The binder covered a surface of a fibronectin type-III domain-containing protein from Acetobacteroides that ran from the N-terminal loop and a neighbouring helix across to a group of strands and their loops. The target sequence may represent only part of the full protein. The binder was a 77-residue miniprotein with two helices joined by a short loop.

Target sequence: MKKIELIISHGSLKDNDVIPFTENVLQNLKGNALFTLTTERLDTVRAKLTDYQTKLGKSKDGSKLDTIQKNESKAELTSLLDDLALDLCIQANGDRAKLATTGFTLIKDPERGKQPDRPTDFKVEYGKNDGELIFSVAACKEARVYVFYFSSAPAAQADSASWQSVVSTTRKVTITGFTRGVEYYCRCAYQGSDQKPVFSETLRIIAR

Starting binder: DLEKEIKKLQKMLSKMIKQFQNLDEQLDKLFEEMQKGPYTEKQKKRFRELIEMLRKLSAEMEKIIDQLEKAEKEEQQ

This is the structural model for those sequences.
């Protein structure tokens, strides 16, 4: 999802906002050397914008049919804008600077540079009761939750889907149900808003 | 009872995180395919479906995380 840096759904734009938004996009894309766009495509958007302007004007005088026709024209125009925004995202491949030249709205990224790093200080210790292991890791501000993974299968299995896991909002959790005498492979990850996990080192412990 | 609720929420989130990661991986692979040449309407439709699925799942996960945070704070008292 990080490579999609524009808003690509425009159906929520208010009726009166659609026109200046589309005009700004068309103005910024005309002759824009950063992107490959045909004049035919931009002309198609311009034609639908003109159609919408007419239909919006008629709808202000209030027939239900006029309102329906305005809504249909808006949907067609915003569908074209949605497709155009997606195409620009594909061409830009995450380049926000290129996308900033388009007149489309950049997705805000309040977590830029705040994505969690590799976990540190990961530990697994015996709990007070049989079958209990205490998982802990250093606190991380960027982590929305902590995910603790464990498996009795060999660590060579890299498929995270095969590992059992427990999610916690706290950096320390007691997990139960471990089988006495079984060796477990353990790791953890900090989980932010939107990213692939970066795993800790793998620890080994024989449950008791 | 509070301990049971915490374990239920933790397990629910664990499944949701695995699903999210699987969908995100599918999205990354599709994006790479779409960049290699002209992409089809089927690929575009699938791409938007994956984005919407991820958006909905993320919103649901945030609700469950909020519930878990409240429950874990209460247990610490």
């Amino acid at each position: 999802m990080k490579k999609i840096e524009l808003i690509i759904s425009h159906g929520s734009l208010k009726d009166n906002d659609v026109i200046p938004f589309t005009e700004n996009v068309l103005q910024n894309l005309k002759g824009n050397a950063l992107f490959t766009l045909t004049t035919e495509r931009l002309d198609t958007v311009r034609a639908k914008l003109t159609d919408y302007q007419t239909k919006l004007g008629k709808s202000k005088d209030g027939s239900k049919l006029d309102t329906i026709q305005k809504n249909e024209s808006k949907a067609e125009l915003t569908s074209l804008l949605d497709d155009l925004a997606l195409d620009l995202c594909i061409q830009a491949n995450g380049d926000r600077a290129k996308l900033a030249t388009t007149g489309f709205t950049l997705i805000k990224d309040p977590e830029r540079g705040k994505q969690p790093d590799r976990p540190t200080d990961f530990k697994v210790e015996y709990g007070k009761n049989d079958g209990e292991l205490i998982f802990s890791v250093a606190a991380c501000k960027e982590a929305r939750v902590y995910v603790f993974y464990f498996s009795s299968a060999p660590a060579a299995q890299a498929d995270s889907a095969s590992w059992q896991s427990v999610v916690s909002t706290t950096r320390k959790v007691t997990i139960t149900g471990f089988t006495r005498g079984v060796e477990y492979y353990c790791r953890c990850a900090y989980q932010g808003s939107d990213q692939k996990p970066v795993f800790s080192e793998t620890l080994r412990i024989i449950a008791r | 009872d509070l301990e049971k609720e915490i374990k239920k929420l933790q397990k629910m989130l664990s499944k949701m995180i695995k699903q999210f990661q699987n969908l995100d991986e599918q999205l990354d692979k599709l994006f790479e395919e779409m960049q290699k040449g002209p992409y089809t309407e089927k690929q575009k439709k699938r791409f938007r479906e994956l984005i919407e699925m991820l958006r909905k799942l993320s919103a649901e996960m945030e609700k469950i995380i909020d519930q878990l945070e409240k429950a874990e704070k209460e247990e610490q008292q």

All structures and binding effects described here came from calculation rather than experiment. Each trial was built on and compared with the parent sequence, meaning the best design up to that point. Swapped residues always belonged to the binder, and the partners named for them belonged to the target.

Trial 1 made Arg48Glu in helix 2, where the arginine had hydrogen-bonded to the backbone of Ile8 and Asp82. The swap was predicted to be deleterious. Glutamate found no lasting partner, probably because it could not donate those bonds and brought negative charge towards the target's Asp82 and Asp83.

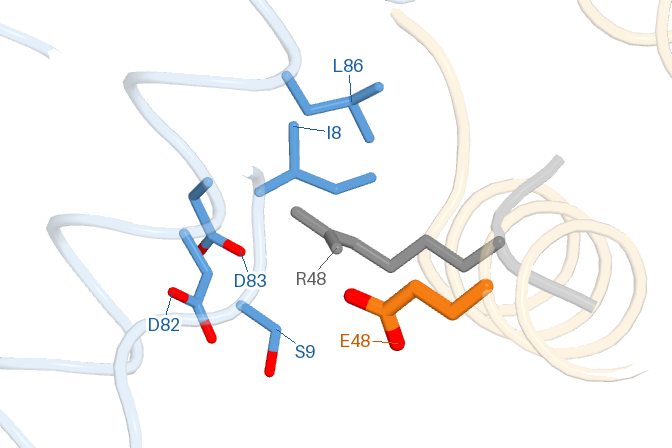
Arg48Glu near target Ile8, Asp82 and Asp83, with the old side chain gray, the new one orange and target residues blue. Dashes in these pictures mark polar contacts in a single prediction; the description keeps to bonds found in a majority of the models.

Trial 2 tested Glu62Asp, shortening a helix 2 side chain that formed a salt bridge with Arg144. This was predicted to be neutral and was not kept. Aspartate made the same bridge, suggesting that either acid could reach.

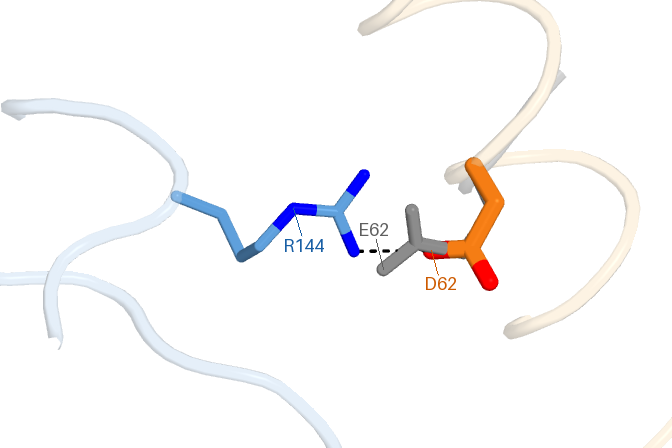
Glu62Asp beside target Arg144.

In trial 3, Ile65Tyr replaced a helix 2 residue resting on Val145. The ring was predicted to be tolerated, and the parent sequence stayed. Tyrosine touched both Val145 and Arg144, but some helix 1 contacts with the strand from Ser165 to Val167 disappeared, perhaps offsetting the gain.

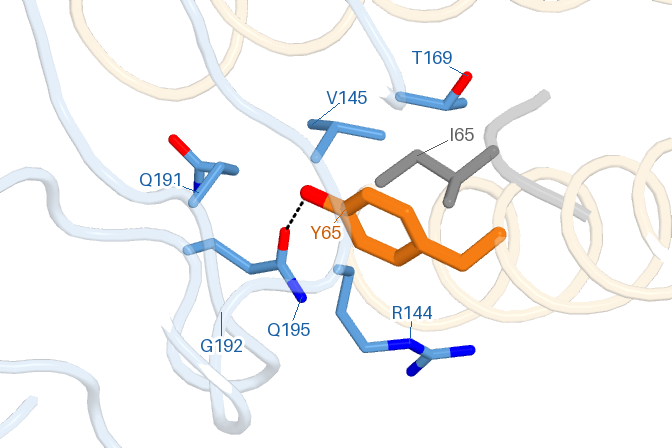
Ile65Tyr with target Arg144, Val145 and Gln191.

Trial 4 combined Ser14Asn/Phe31Gln/Met34Glu/Phe47Tyr. In helix 1, Ser14 had hydrogen-bonded to Ser165, Phe31 had nestled among Lys3, Ile4, Ile90 and Asn93, and Met34 had leaned on Ile90. Phe47, in helix 2, had contacted Ile4 and Leu86.

The design was expected to be a weaker binder. Asn14 and Tyr47 preserved their predecessors' contacts, whereas Gln31 only grazed Lys2 and Glu34 scarcely reached Ile90. Putting polar groups against a largely hydrophobic patch was the likely cost, although no swap was isolated.

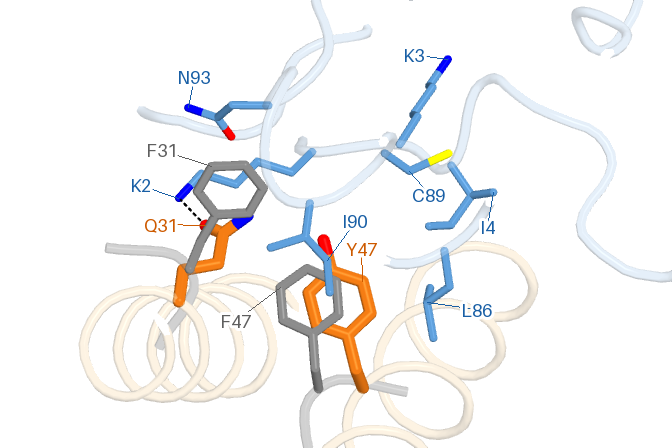
Phe31Gln and Phe47Tyr around target Ile4, Leu86, Ile90 and Asn93.

Trial 5 introduced Ile17Phe/Asp28Thr/Gln35Asn/Arg48Lys. In helix 1, Ile17 had touched Val167, Asp28 had paired with Lys196, and Gln35 had hydrogen-bonded to Asn93 and the Ile90 backbone. Arg48 had held the backbone of Ile8 and Asp82.

Together the swaps were predicted to be neutral, and none was retained. Phe17 spread across Val145, Val167 and Gln191, while Thr28 lost the salt bridge. Asn35 kept the bond to Ile90, and Lys48 traded backbone bonds for a bridge to Asp83. Gains and losses may have cancelled.

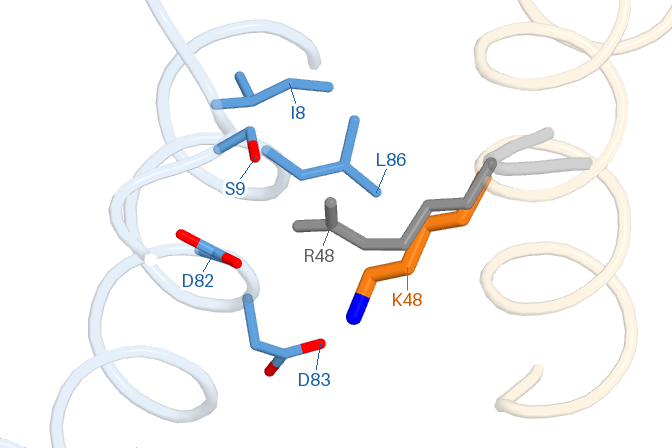
Arg48Lys among target Ile8, Asp82, Asp83 and Leu86.

Trial 6 made Leu27Phe at a helix 1 position that lay against Met1. This was predicted to be beneficial, and the variant became the parent sequence. Phenylalanine reached Ile4 as well as Met1, so the larger ring probably buried more of the target's hydrophobic N-terminal segment. The binder's Gln21 also gained a hydrogen bond to Ser160.

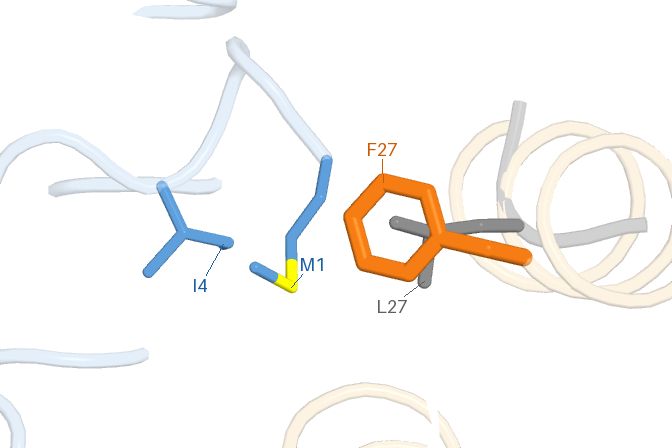
Leu27Phe with target Met1 and Ile4.

Trial 7 tried Ser14Leu, removing the hydroxyl that bonded to Ser165. The modelled interaction stayed about as strong, and the swap was set aside. Leucine lay across Ser165 and Val167, but the binder's Ile17 lost Val167, and its Lys18 and Gln21 lost hydrogen bonds. New packing apparently just balanced these losses.

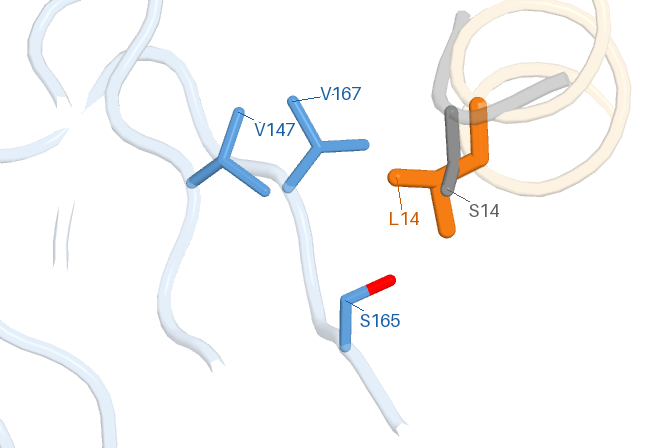
Ser14Leu near target Val147, Ser165 and Val167.

Trial 8 paired Ser14Leu/Asp28Glu, altering the residues that had bonded to Ser165 and bridged to Lys196, respectively. The pair was predicted to be tolerated but was not adopted. Leu14 behaved as before, and Glu28 switched to Lys3, plausibly exchanging one salt bridge for an equivalent one.

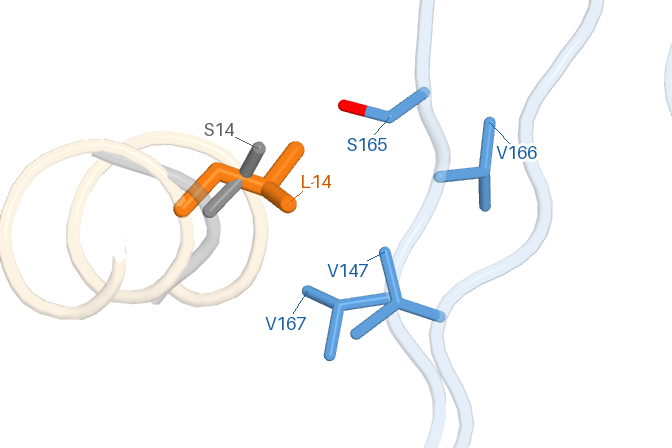
Ser14Leu beside target Ser165, Val166 and Val167.

Trial 9 made Lys18Ala/Arg48Lys. Lys18, in helix 1, had hydrogen-bonded to the Trp163 backbone, and Arg48 to that of Ile8 and Asp82. This variant was predicted to bind worse. Ala18 had no stable partner, and Lys48 again turned to Asp83. Losing backbone bonds at both sites may have been responsible, but Lys48 had also appeared in the neutral trial 5, so it could not be blamed alone.

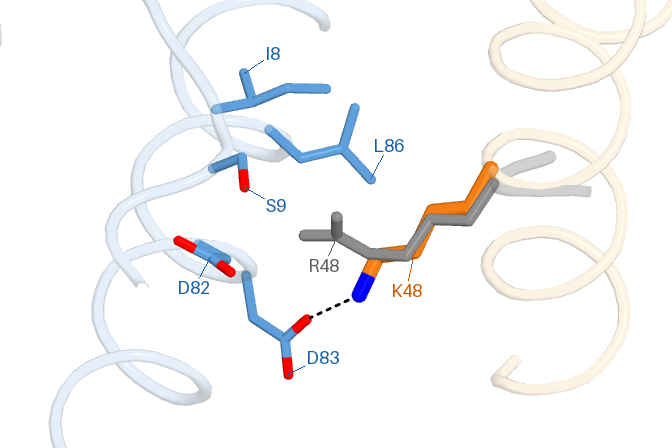
Arg48Lys near target Ile8, Asp82 and Asp83.

In trial 10, Ile51Val trimmed a helix 2 side chain that touched Met1 and Ile4. The change was predicted to be neutral and was left behind. Valine only brushed Ile4, while the binder's Tyr39 picked up packing against Leu86 and Asp87, which might have compensated.

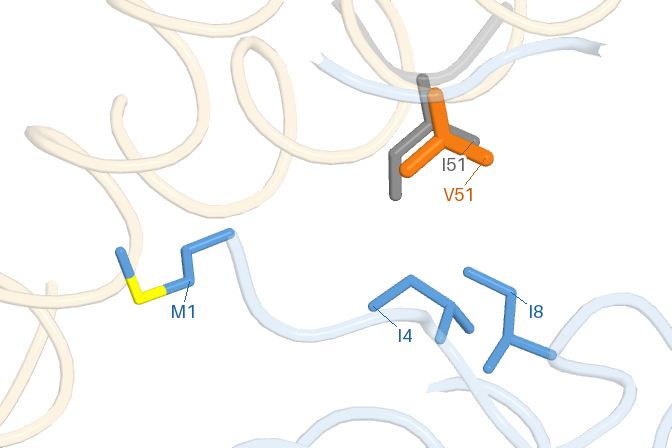
Ile51Val with target Met1, Ile4 and Ile8.

Trial 11 tested Asp24Asn in helix 1, where aspartate had hydrogen-bonded to the Met1 backbone. Binding was predicted to be essentially unchanged, so the parent sequence stood. Asparagine made only glancing contact with Met1 and Lys196, suggesting that the original bond had contributed little.

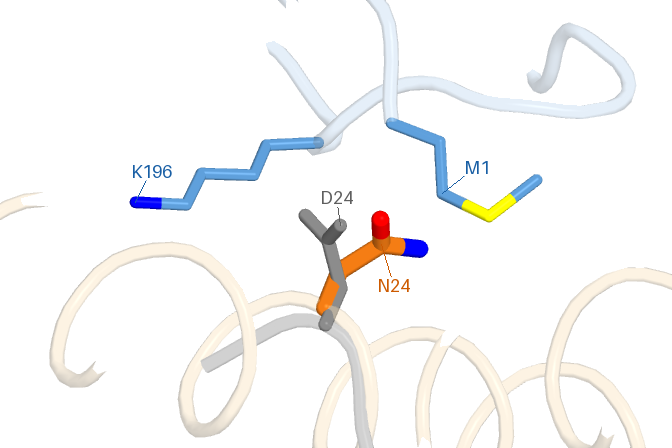
Asp24Asn with target Met1 and Lys196.

Trial 12 made Gln10Met, early in helix 1. Glutamine had lain along Val166 and Val167 and bonded to the latter's backbone. Methionine was predicted to be tolerated and was not carried forward. It moved to Thr169 while several nearby contacts rearranged, with no evident net gain.

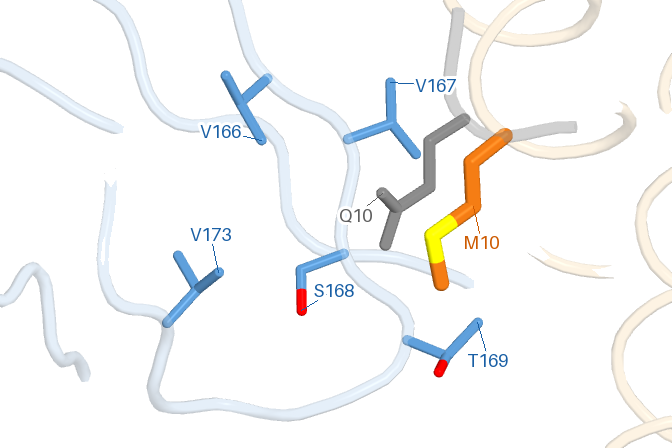
Gln10Met near target Val166, Val167 and Thr169.

Trial 13 joined Ile17Leu/Glu25Asp, both in helix 1. Ile17 had rested on Val167, and Glu25 had lacked a consistent partner. The pair was predicted to be advantageous and became the parent sequence. Leu17 settled against Val147 and Gln191, and Asp25 formed a salt bridge with Lys196, as did the binder's Asp24. A better fit on the strands or more acid around that lysine could have explained the gain, but the two were not separated.

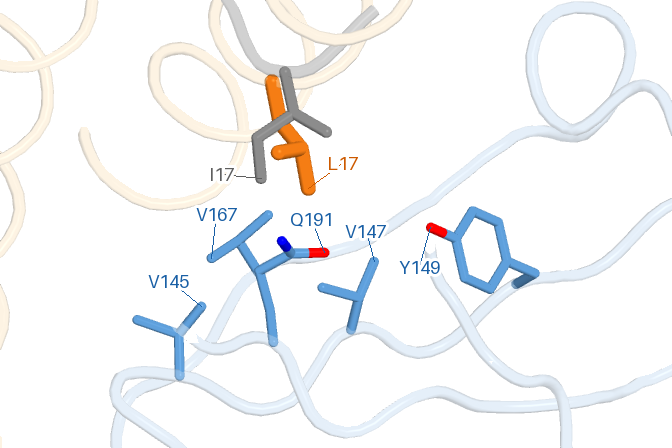
Ile17Leu among target Val147, Val167 and Gln191.

Trial 14 examined Lys63Val at a helix 2 position with no persistent target contact. The swap was predicted to be neutral and was dropped. Valine made no lasting contact either, as suited a position outside the interface.

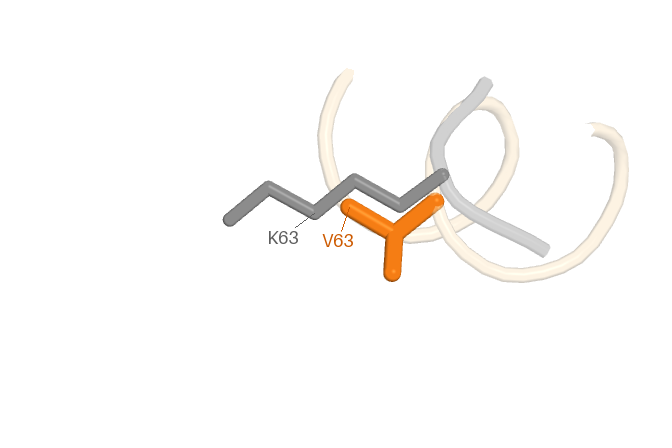
Lys63Val, with no target residue close enough to be drawn.

In trial 15, Leu13Asn replaced a helix 1 side chain lying against Val167. The modelled interaction got weaker. Asparagine hydrogen-bonded to Gln191 but left Val167, and the binder's Gln10 and Ser14 lost contacts with the same strand. The new polar bond probably did not repay the lost hydrophobic cover.

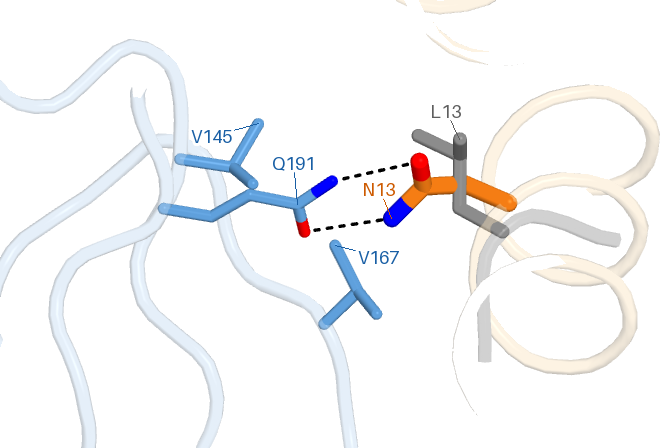
Leu13Asn with target Val145, Val167 and Gln191.

Trial 16 made Asp24Glu, lengthening a residue that now touched Met1 and bridged to Lys196. This was predicted to be tolerated, with no change of parent sequence. Glutamate kept Met1 but gave up the bridge, perhaps cheaply because the binder's Asp25 was also available to that lysine.

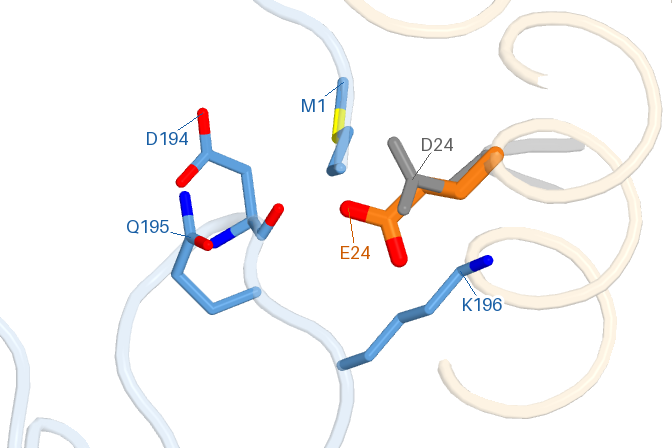
Asp24Glu near target Met1, Asp194 and Lys196.

Trial 17 combined Ser14Leu/Gln21Thr/Gln35Ala/Phe47Leu. Ser14 had hydrogen-bonded to Ser165, Gln21 to Ser160, and Gln35 to Asn93 and the Ile90 backbone. Phe47 had contacted Ile4, Leu86 and Ile90.

The design was expected to be a stronger binder, and all four swaps entered the parent sequence. Leu14 covered Ser165 and Val167, Thr21 met Lys196, Ala35 touched Asn93, and Leu47 retained Ile90. The binder's Phe20 also reached Gln195, and its Gln10 and Asp24 gained backbone hydrogen bonds. Smaller side chains may have let the helices seat differently. No single swap could be credited, and Ser14Leu alone had been predicted to be neutral in an earlier background.

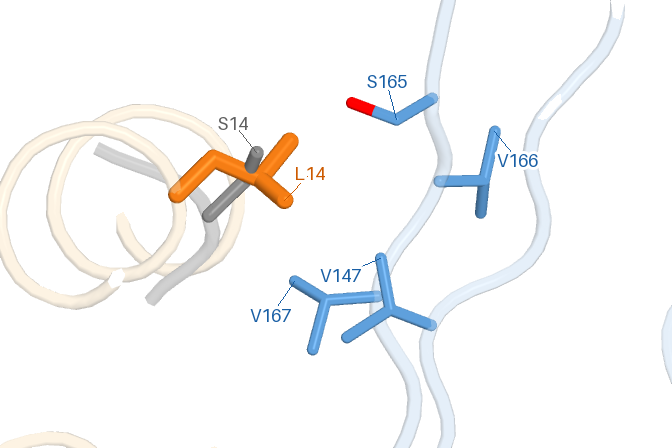
Ser14Leu with target Val147, Ser165 and Val167.

Trial 18 made Phe27Leu/Phe31Ala/Met34Phe/Glu62Tyr. Phe27 had covered Met1 and Ile4, Phe31 had sat among Lys3, Ile4, Ile90 and Asn93, and Met34 had touched Ile90. Glu62 had bridged to Arg144 and hydrogen-bonded to Ser193.

The set was predicted to be severely damaging and was discarded. Neither Leu27 nor Ala31 held on to the target, although Phe34 still met Ile90. Tyr62 kept the Ser193 bond and lay against Arg144 without a salt bridge. Removing both rings from the Ile4 patch was a likely cause, in line with trials 4 and 6, though the lost charge pair may have added to it.

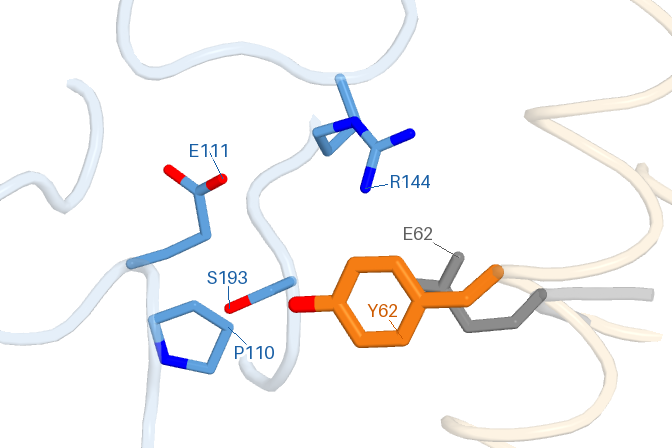
Glu62Tyr near target Arg144 and Ser193.

The best design overall came from trial 17 and carried Ser14Leu/Ile17Leu/Gln21Thr/Glu25Asp/Leu27Phe/Gln35Ala/Phe47Leu. It was predicted to bind far better than the starting binder, and its interface was modelled with confidence.

Final binder: DLEKEIKKLQKMLLKMLKQFTNLDDQFDKLFEEMAKGPYTEKQKKRLRELIEMLRKLSAEMEKIIDQLEKAEKEEQQ

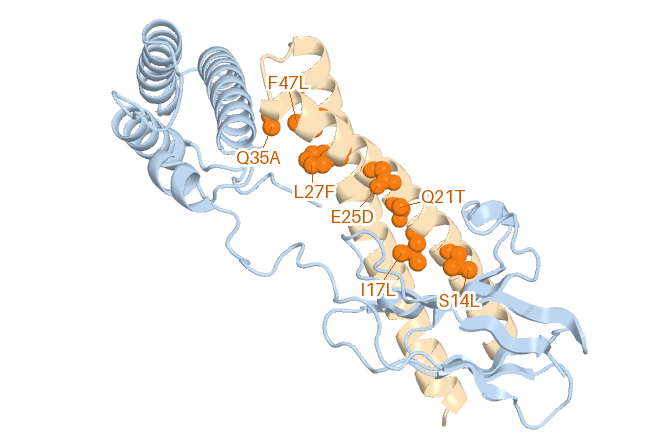
The final complex, with the target pale blue, the binder pale orange and side chains that differ from the start shown as orange spheres.

The predictions favored hydrophobic cover on two parts of this target. The patch around Met1, Ile4 and Ile90 was best served by phenylalanine at binder positions 27 and 31, supported by Met34, Leu47 and Ile51. Phe27 was the only improvement isolated by a single swap. On the strands, the favored design placed leucines at binder positions 13 and 14 against Val167, and at 17 against Gln191.

Around these patches, the predictions favored complementary polar groups: arginine at binder position 48 for the backbone of Ile8 and Asp82, acids at 24, 25 and 28 facing Lys196, and an acid of either length at 62 facing Arg144. Binder positions 10, 24, 51, 63 and 65 accepted the substitutions tried. The changes to avoid were an acid at 48, a polar residue such as asparagine at 13, and combinations that put small or polar side chains in place of the ring at 31.